A minibinder for a cytidyltransferase-like protein

An exposed strand edge beside a helix poses a mixed problem of recognition. The strand offers backbone hydrogen bonds that demand precise alignment, while the helix sets oily side chains among charged ones, so a partner must cover the first kind without stranding the second away from water. Such a site lies on the target here, a cytidyltransferase-like domain-containing protein from the Patescibacteria group, and the partner is an 81-residue minibinder. Every structure and binding effect described here is a computed prediction rather than a measurement.

Target sequence: MKSTVMVFGTFDILHLGHIHMFEEARQYGDKLVAVVARDINVERVKGIGPFHNEQERLKFVKHINLIDEAVLGDKTDVYKVIRKIKPDVVALGYDQRMYVDKLGRALVQLGLNKTKIVRLSECQPKRMKTTKIKKYIERMI

Starting binder sequence: DDSLRMALIFDLDGGIRSVDVYASFRPENYSVDDMRELGRAVLETFYKHGYTDVTFRISAEDAGAHLAALREVVAEFEAAQ

Predicted starting complex, target first:
Amino acid sequence: MKSTVMVFGTFDILHLGHIHMFEEARQYGDKLVAVVARDINVERVKGIGPFHNEQERLKFVKHINLIDEAVLGDKTDVYKVIRKIKPDVVALGYDQRMYVDKLGRALVQLGLNKTKIVRLSECQPKRMKTTKIKKYIERMI
Amino acid sequence: DDSLRMALIFDLDGGIRSVDVYASFRPENYSVDDMRELGRAVLETFYKHGYTDVTFRISAEDAGAHLAALREVVAEFEAAQ
Repeated sequence: MKSTVMVFGTFDILHLGHIHMFEEARQYGDKLVAVVARDINVERVKGIGPFHNEQERLKFVKHINLIDEAVLGDKTDVYKVIRKIKPDVVALGYDQRMYVDKLGRALVQLGLNKTKIVRLSECQPKRMKTTKIKKYIERMI
Repeated sequence: DDSLRMALIFDLDGGIRSVDVYASFRPENYSVDDMRELGRAVLETFYKHGYTDVTFRISAEDAGAHLAALREVVAEFEAAQ
């Protein structure tokens, strides 16, 4: 039985950081589904729209051979795509602000209590002292 | 290069908050005592947030002593409950 990993992102102006994220995410399952953020949500969060519109970004992501399926996210309900696809793993980028506890509660409410949440590693980390390690972990939870 | 990467795998099934900590680093850049200090900092933080089922995993080939030290720290935290 093939496991499905889901990642979320804007994926505007793709670069090797995105490729490294996809490579790491694929280690957690057999099928990688990328959820592409909608233009209106990017503008709401960042104050400015993306360089490429959502259809362009979706099409570009679909041509990445690491991605098995690419879909647009929902404009108002971030969990709608999760309900539809029912992934085995949700992989979050190291800097994405989704809290693990909030996502975990939502997954249980959706009947997906066996879905794992993975916080992916930082692409270019530096050596961290004990104090920075504590802050790093708190940020990644 | 003395970088350290961590990926965290959370499992919330059954009401027990568990996390696998995948650590990637060059073993020659971190002493066994460095790993104990790191492990305590990580476990203190997870325990503070209710994650009391913590497993360390290391991908490095020659890090058996590092992993053993981390497992000793896990046992210390479990015994203190």

The binder's first strand pairs with the target strand bearing Ile117 and Arg119, and its first helix lies along the target helix bearing Lys134, Ile137 and Glu138. Each round makes swaps in the reference, meaning the best binder so far, and is judged against it. The starting design is the first reference.

In round one, variant Ser3Trp/Ala41Trp is predicted to be a severely compromised binder. Ser3, in the binder's opening loop, only grazes the target's Pro125, while Ala41 in the first helix rests against the target's Lys134. The variant cannot be placed reliably on the target. An indole may not fit where a methyl group sits between helices, though either swap could be responsible.

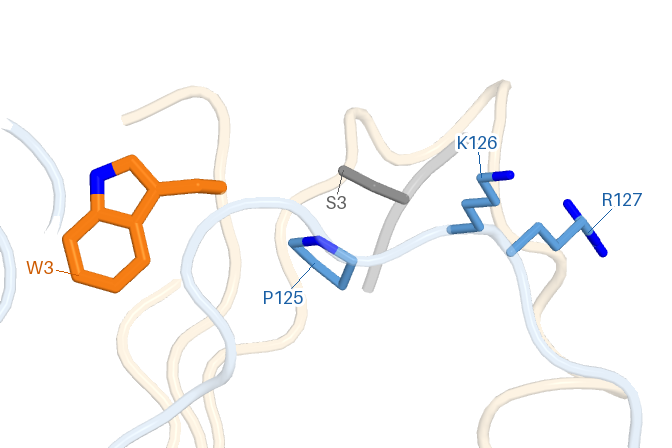
Ser3Trp overlaid on the reference pose, with the old side chain gray, the new one orange and the target's Pro125, Lys126 and Arg127 blue. Each close-up shows one of several predicted models, with close polar atoms joined by dashes; some don't hold up in repeat predictions, and the text doesn't count them.

For Leu8Thr with Phe10Ala, predicted binding is lower. In the binder's first strand, Leu8 contacts the target's Ile137 and Met140, and Phe10 its Val100 and Ile117. Their backbones also hydrogen-bond to the target's Arg119 and Ile117, respectively. The new contacts are uncertain, but both swaps shrink a nonpolar side chain and probably leave oily surface uncovered.

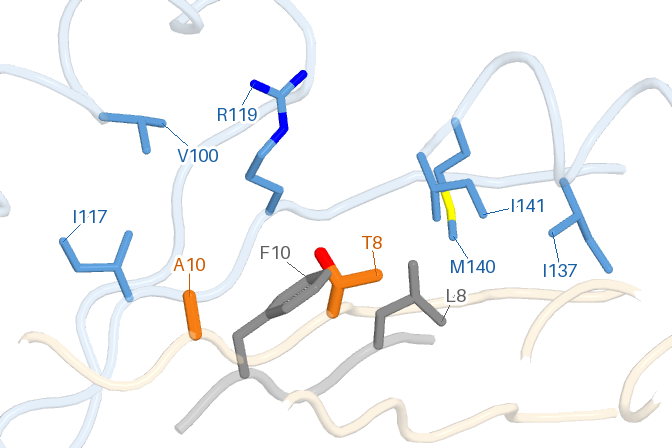
Leu8Thr and Phe10Ala among the target's Val100, Ile117, Ile137 and Met140.

The Leu4His/Phe10Ala variant, built from the same reference, is computed to be much the weaker binder. Leu4, in the opening loop, brushes the target's Pro125 and Met128, and the ring of Phe10 is again removed. No dependable arrangement emerges. Losing the ring is a plausible cost, but the contacts do not explain why this pair fares so badly.

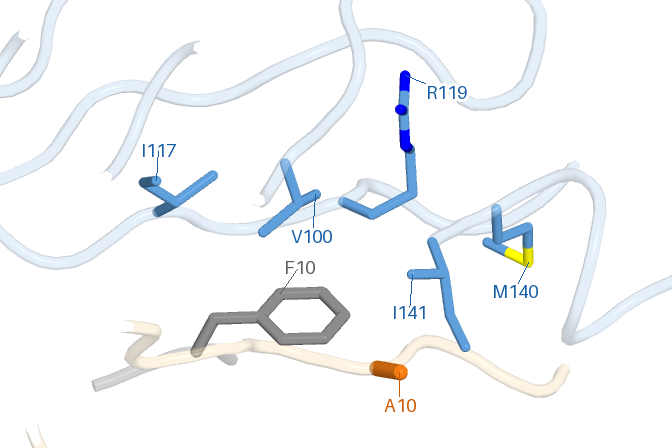
Phe10Ala overlaid on the reference pose, near the target's Val100 and Ile117.

With Met6Ile and Ala7Glu in place, the target is predicted to be engaged worse than by the reference. Both lie in the first strand, where Met6 leans on the target's Tyr136 and Ile137, and Ala7 lightly meets its Glu24, Tyr28, Arg119 and Ser121. The variant's position is unresolved. Isoleucine may lack methionine's flexible reach, and glutamate may be unwelcome near the target's Glu24.

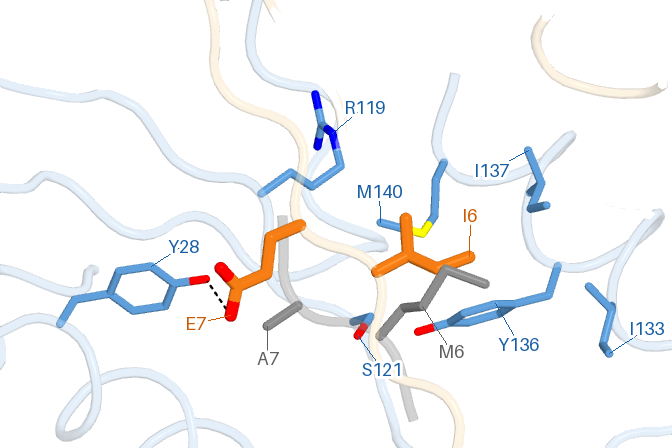
Met6Ile and Ala7Glu with the target's Tyr28, Arg119, Tyr136 and Ile137.

Variant Leu4Lys/Leu8Phe behaves in the model as a badly impaired binder. Lysine adds charge to the loop near the target's Pro125, and phenylalanine replaces the strand leucine that meets its Ile137 and Met140. Without a trustworthy structure, one can only suggest that a rigid ring fits this nonpolar patch less well than leucine.

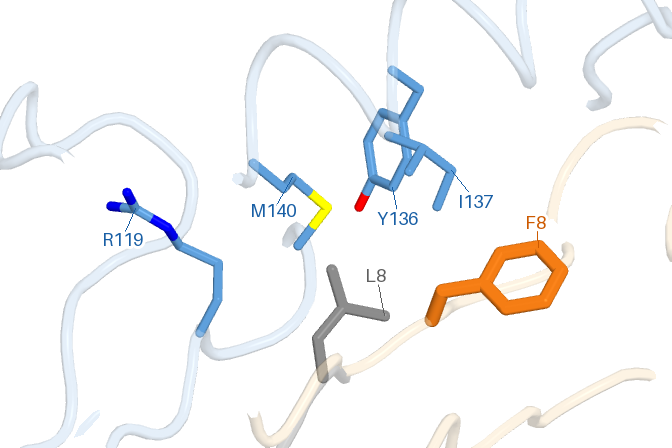
Leu8Phe overlaid on the reference pose, beside the target's Arg119, Ile137 and Met140.

For Ala7Tyr with Arg17Tyr, computed binding is lower. Ala7 has only glancing contact around the target's Tyr28, while Arg17, in the binder's second strand, forms a salt bridge with the target's Asp101. Where the tyrosines would settle is unclear. Crowding at the first position and loss of the charge pair at the second are both possible causes.

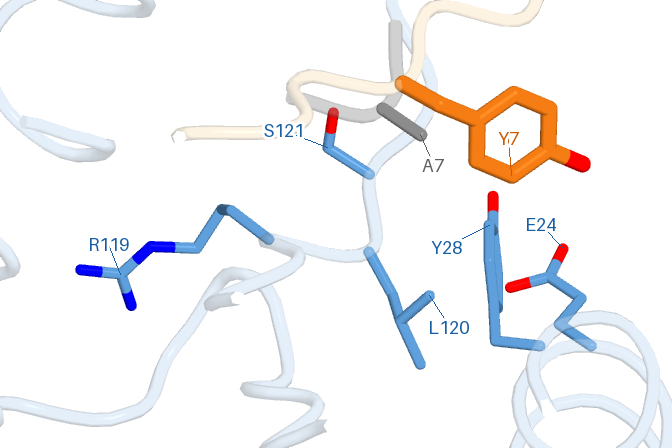
Ala7Tyr among the target's Glu24, Tyr28, Arg119 and Ser121.

The Asp13Trp/Tyr30Glu variant is expected to be a weaker binder than the reference. Both swaps fall in loops. Asp13 hydrogen-bonds to the target's Asn113 and pairs with its Lys114, while Tyr30 skims its Arg127. Tryptophan cannot preserve the salt bridge, and the model is too uncertain to show whether the new glutamate finds that arginine.

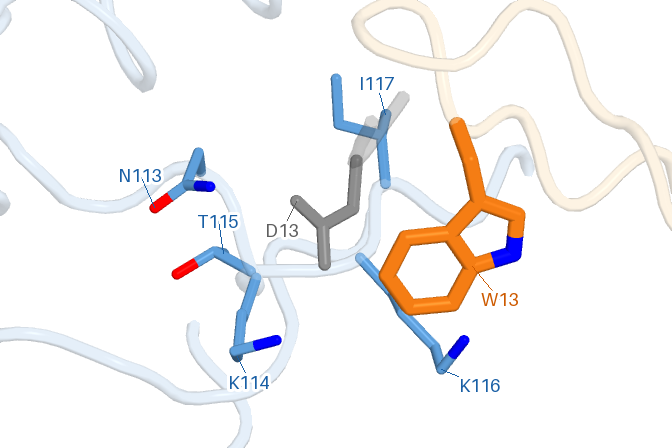
Asp13Trp overlaid on the reference pose, by the target's Asn113, Lys114 and Lys116.

With Leu4Asp and Met6Ile in place, modelled engagement is far worse. The loop leucine near the target's Pro125 becomes an acid, and the strand again loses its methionine against the target's Tyr136 and Ile137. No clear bound geometry results. Met6Ile has now appeared in two losing pairs, which casts suspicion on it without isolating its effect.

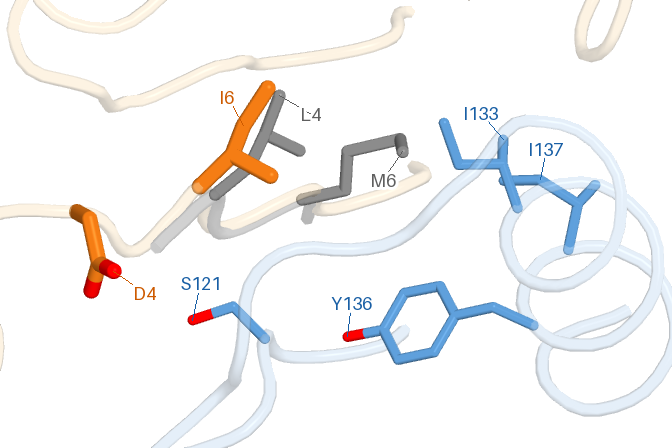
Met6Ile and Leu4Asp overlaid on the reference pose, with the target's Ile133, Tyr136 and Ile137.

Variant Ser3Ala/Asp11Ala is predicted to be a heavily compromised binder. Ser3 in the loop and Asp11 in the first strand make only marginal contact, with the target's Pro125 and Lys116 respectively, yet the variant finds no reliable seat. These contacts do not account for so large a loss.

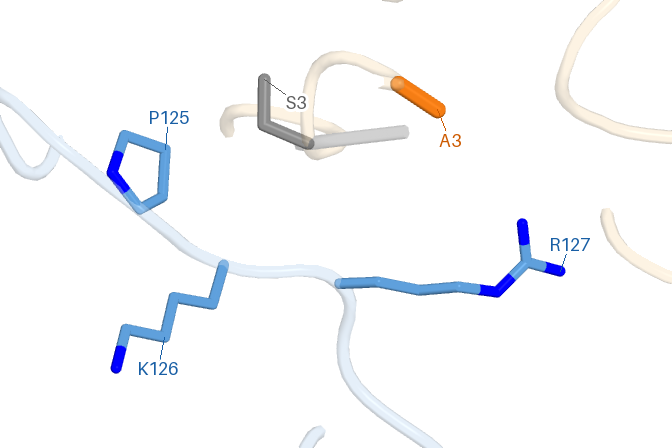
Ser3Ala overlaid on the reference pose, near the target's Pro125, Lys126 and Arg127.

For Arg5Ile with Asp11Gln, predicted binding is much lower. These positions lie toward opposite ends of the first strand, Arg5 against the target's Cys123 and Asp11 near its Lys116. The replacements cannot be located with confidence. Both remove a charge, and isoleucine may suit the largely polar target loop less well than a long, flexible arginine.

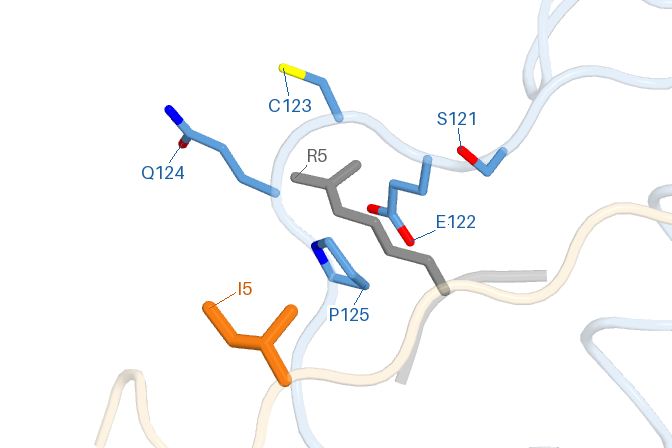
Arg5Ile overlaid on the reference pose, along the target's Ser121, Glu122 and Cys123.

Built from the unchanged reference, the Phe10Val/Glu44Gln variant is modelled as by far the weaker binder. Valine offers less surface than the strand phenylalanine to the target's Val100 and Ile117, and glutamine removes the charge through which the binder's helix pairs with the target's Lys134. The complex is poorly defined, but every pair that shrinks Phe10 has lost, consistent with a need for bulk there.

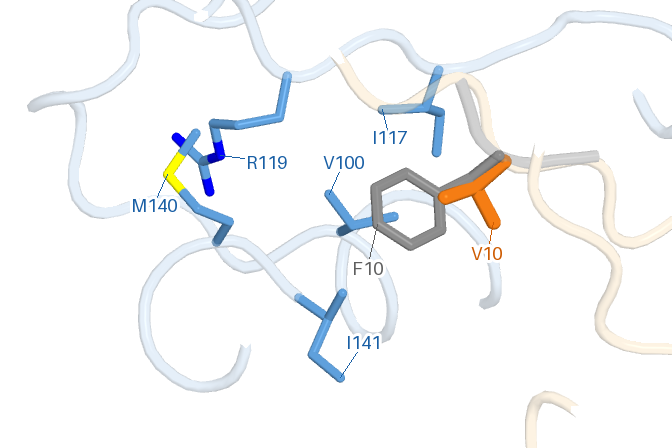
Phe10Val beside the target's Val100, Ile117 and Met140.

With Met6Phe and Phe46Asp in place, the target is expected to be engaged far less well. The strand's Met6 and the helix's Phe46 converge on the target's Ile137, and also reach its Tyr136 and Ile141, respectively. No firm placement is found. Burying aspartate against isoleucines would probably be costly, although the new ring in the strand may contribute too.

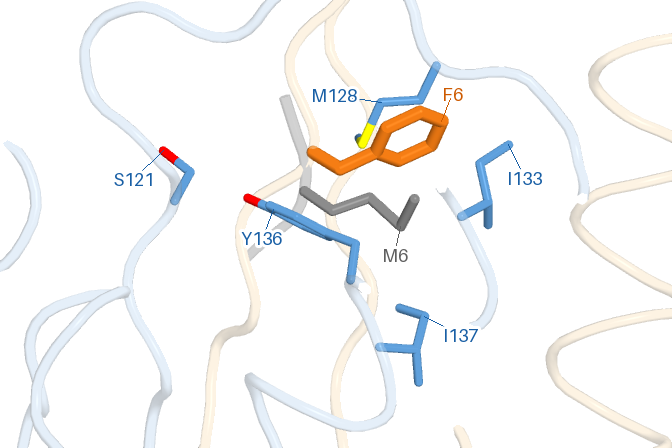
Met6Phe overlaid on the reference pose, near the target's Ile133, Tyr136 and Ile137.

Variant Asp13Leu/Thr45Tyr is computed to be a greatly weakened binder. Leucine cannot keep the loop's polar links to the target's Asn113 and Lys114. Thr45, in the first helix, sits against the target's Ile137 and Glu138, where tyrosine may be too large, though there is no dependable structure to confirm a clash.

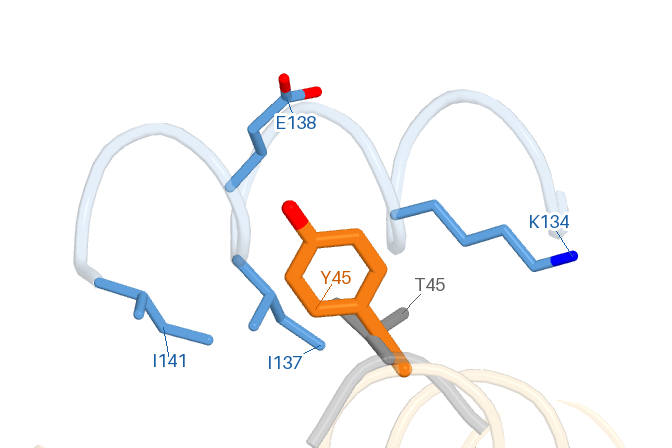
Thr45Tyr with the target's Lys134, Ile137, Glu138 and Ile141.

For Asp34Tyr with Glu44Ile, modelled binding is far lower. These acids on the binder's first helix form salt bridges with the target's Arg127 and Lys134, respectively. The variant's contacts remain undetermined, but neither replacement carries a charge, which suggests that charge pairing along this helix matters.

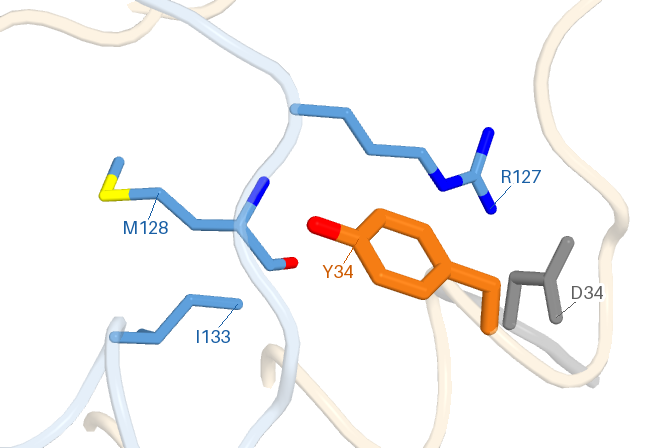
Asp34Tyr overlaid on the reference pose, by the target's Arg127, Met128 and Ile133.

The Leu4Pro/Arg5Gln variant is predicted to bind far more weakly than the reference. Where the binder's opening loop enters the first strand, Leu4 lies loosely by the target's Pro125 and Met128, and Arg5 rests on its Cys123. The new arrangement is uncertain. Proline restricts the backbone and may distort this junction, while glutamine gives up arginine's length and charge.

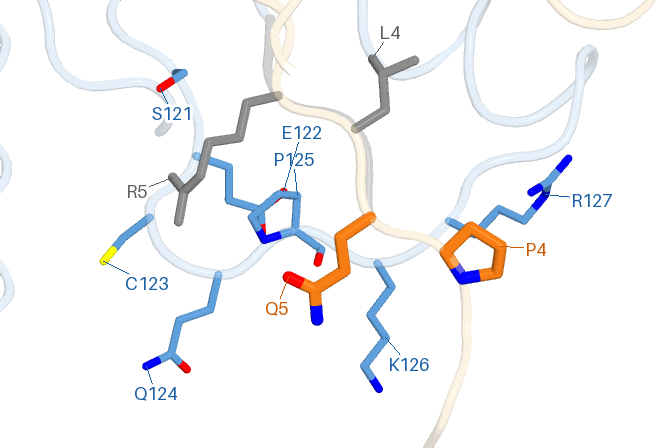
Arg5Gln and Leu4Pro overlaid on the reference pose, along the target's Cys123, Gln124 and Pro125.

With Thr45Val and Ser59Arg in place, the target is predicted to be engaged far better, and this variant becomes the reference. Valine has nearly threonine's shape, with a methyl group in place of the hydroxyl. It keeps the helix contacts with the target's Ile137 and Glu138 and adds one with its Lys134, plausibly because a wholly nonpolar side chain suits an isoleucine flanked by the carbon stems of charged residues. In a binder loop, Ser59 has no steady partner, whereas Arg59 hydrogen-bonds to the target's Gln27.

Elsewhere, the binder's Ser3 and the backbone of its Met6 gain hydrogen bonds to the target's Glu122 and Ser121, and the binder's Leu4 settles against the target's Pro125. The binder's Leu38 and Phe46 lose contact with the target's Ile133 and Ile137, respectively. Neither swap is tested alone, so the credit belongs to the pair.

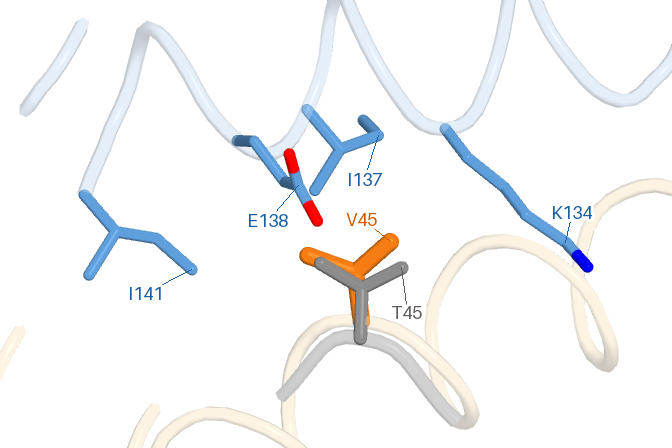
Thr45Val with the target's Lys134, Ile137, Glu138 and Ile141.

Variant Asp2Lys/Asp11Gly behaves in the model as an improved binder, and both swaps are carried forward. In the preceding reference, Asp2 in the opening loop touches the target's Gln124 and pairs with its Arg127, while Asp11 in the strand pairs with its Lys116. Both salt bridges vanish: Lys2 puts a like charge near that arginine, and Gly11 scarcely reaches the lysine. These local changes do not explain the gain.

A resettling of the opening loop might. The binder's Leu4 shifts its backbone hydrogen bond from the target's Cys123 to Gln124, and the binder's Arg5 gains packing and a hydrogen bond with the target's Ser121, although the binder's Ser3 lets go of the target's Glu122.

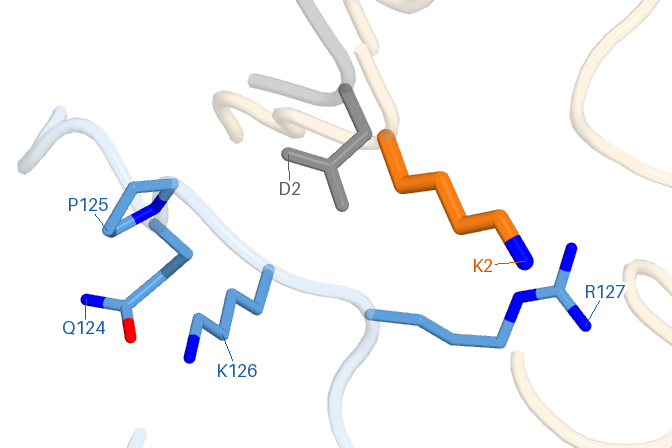
Asp2Lys near the target's Gln124, Pro125, Lys126 and Arg127.

For Met6Glu with Leu8Ala, computed binding is far lower, and neither swap is kept. In the reference's first strand, Met6 rests on the target's Tyr136 and forms a backbone hydrogen bond to it, while Leu8 covers the target's Ile137 and Met140 and pairs with the backbone of its Arg119. The variant has no reliable structure, but a charge and a lone methyl probably serve this oily surface poorly.

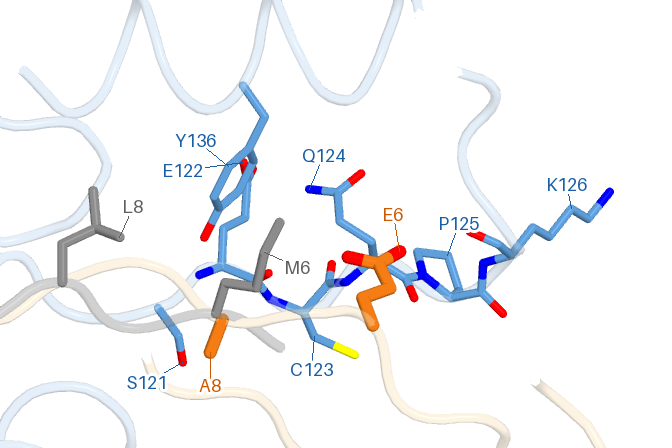
Met6Glu and Leu8Ala overlaid on the reference pose, with the target's Ser121, Cys123 and Tyr136.

The best design overall carries Asp2Lys, Asp11Gly, Thr45Val and Ser59Arg and is predicted to bind far better than the start. Its interface is confidently modelled, though the bond from its Arg59 to the target's Gln27 no longer appears.

Final binder sequence: DKSLRMALIFGLDGGIRSVDVYASFRPENYSVDDMRELGRAVLEVFYKHGYTDVTFRIRAEDAGAHLAALREVVAEFEAAQ

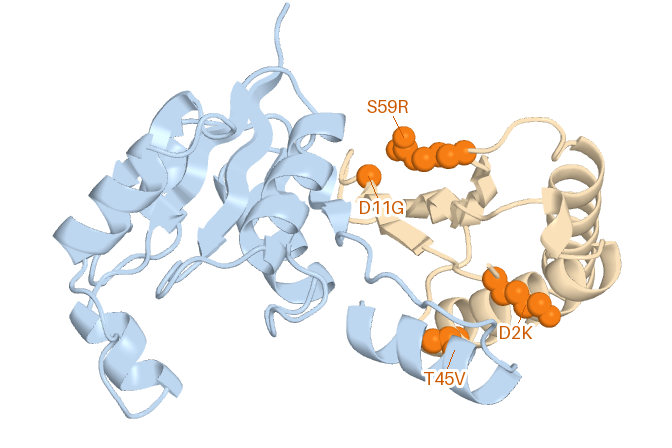
The whole final complex, with the target pale blue, the binder pale orange and the side chains that differ from the start as orange spheres.

The predictions favor a binder strand that pairs with the backbone of the target's Ile117 and Arg119 while presenting sizeable nonpolar side chains: the binder's Met6, Leu8 and Phe10 cover the target's Tyr136, Ile137, Met140, Val100 and Ile117. On the binder's helix, they favor compact Ala41, Val42 and Val45 between the larger Leu38 and Phe46, facing the target's Ile133, Ile137 and Ile141. Around this core, the binder's Asp34, Glu44 and Lys48 complement the target's Arg127, Lys134 and Glu138, whereas acids at binder positions 2 and 11 appear dispensable. Because every swap comes in a pair, advice on single positions is inference, but the predictions argue against shrinking the binder's Leu8 or Phe10, putting acids at its positions 6 or 46, placing large rings at 41 or 45, and removing the helix's salt bridges.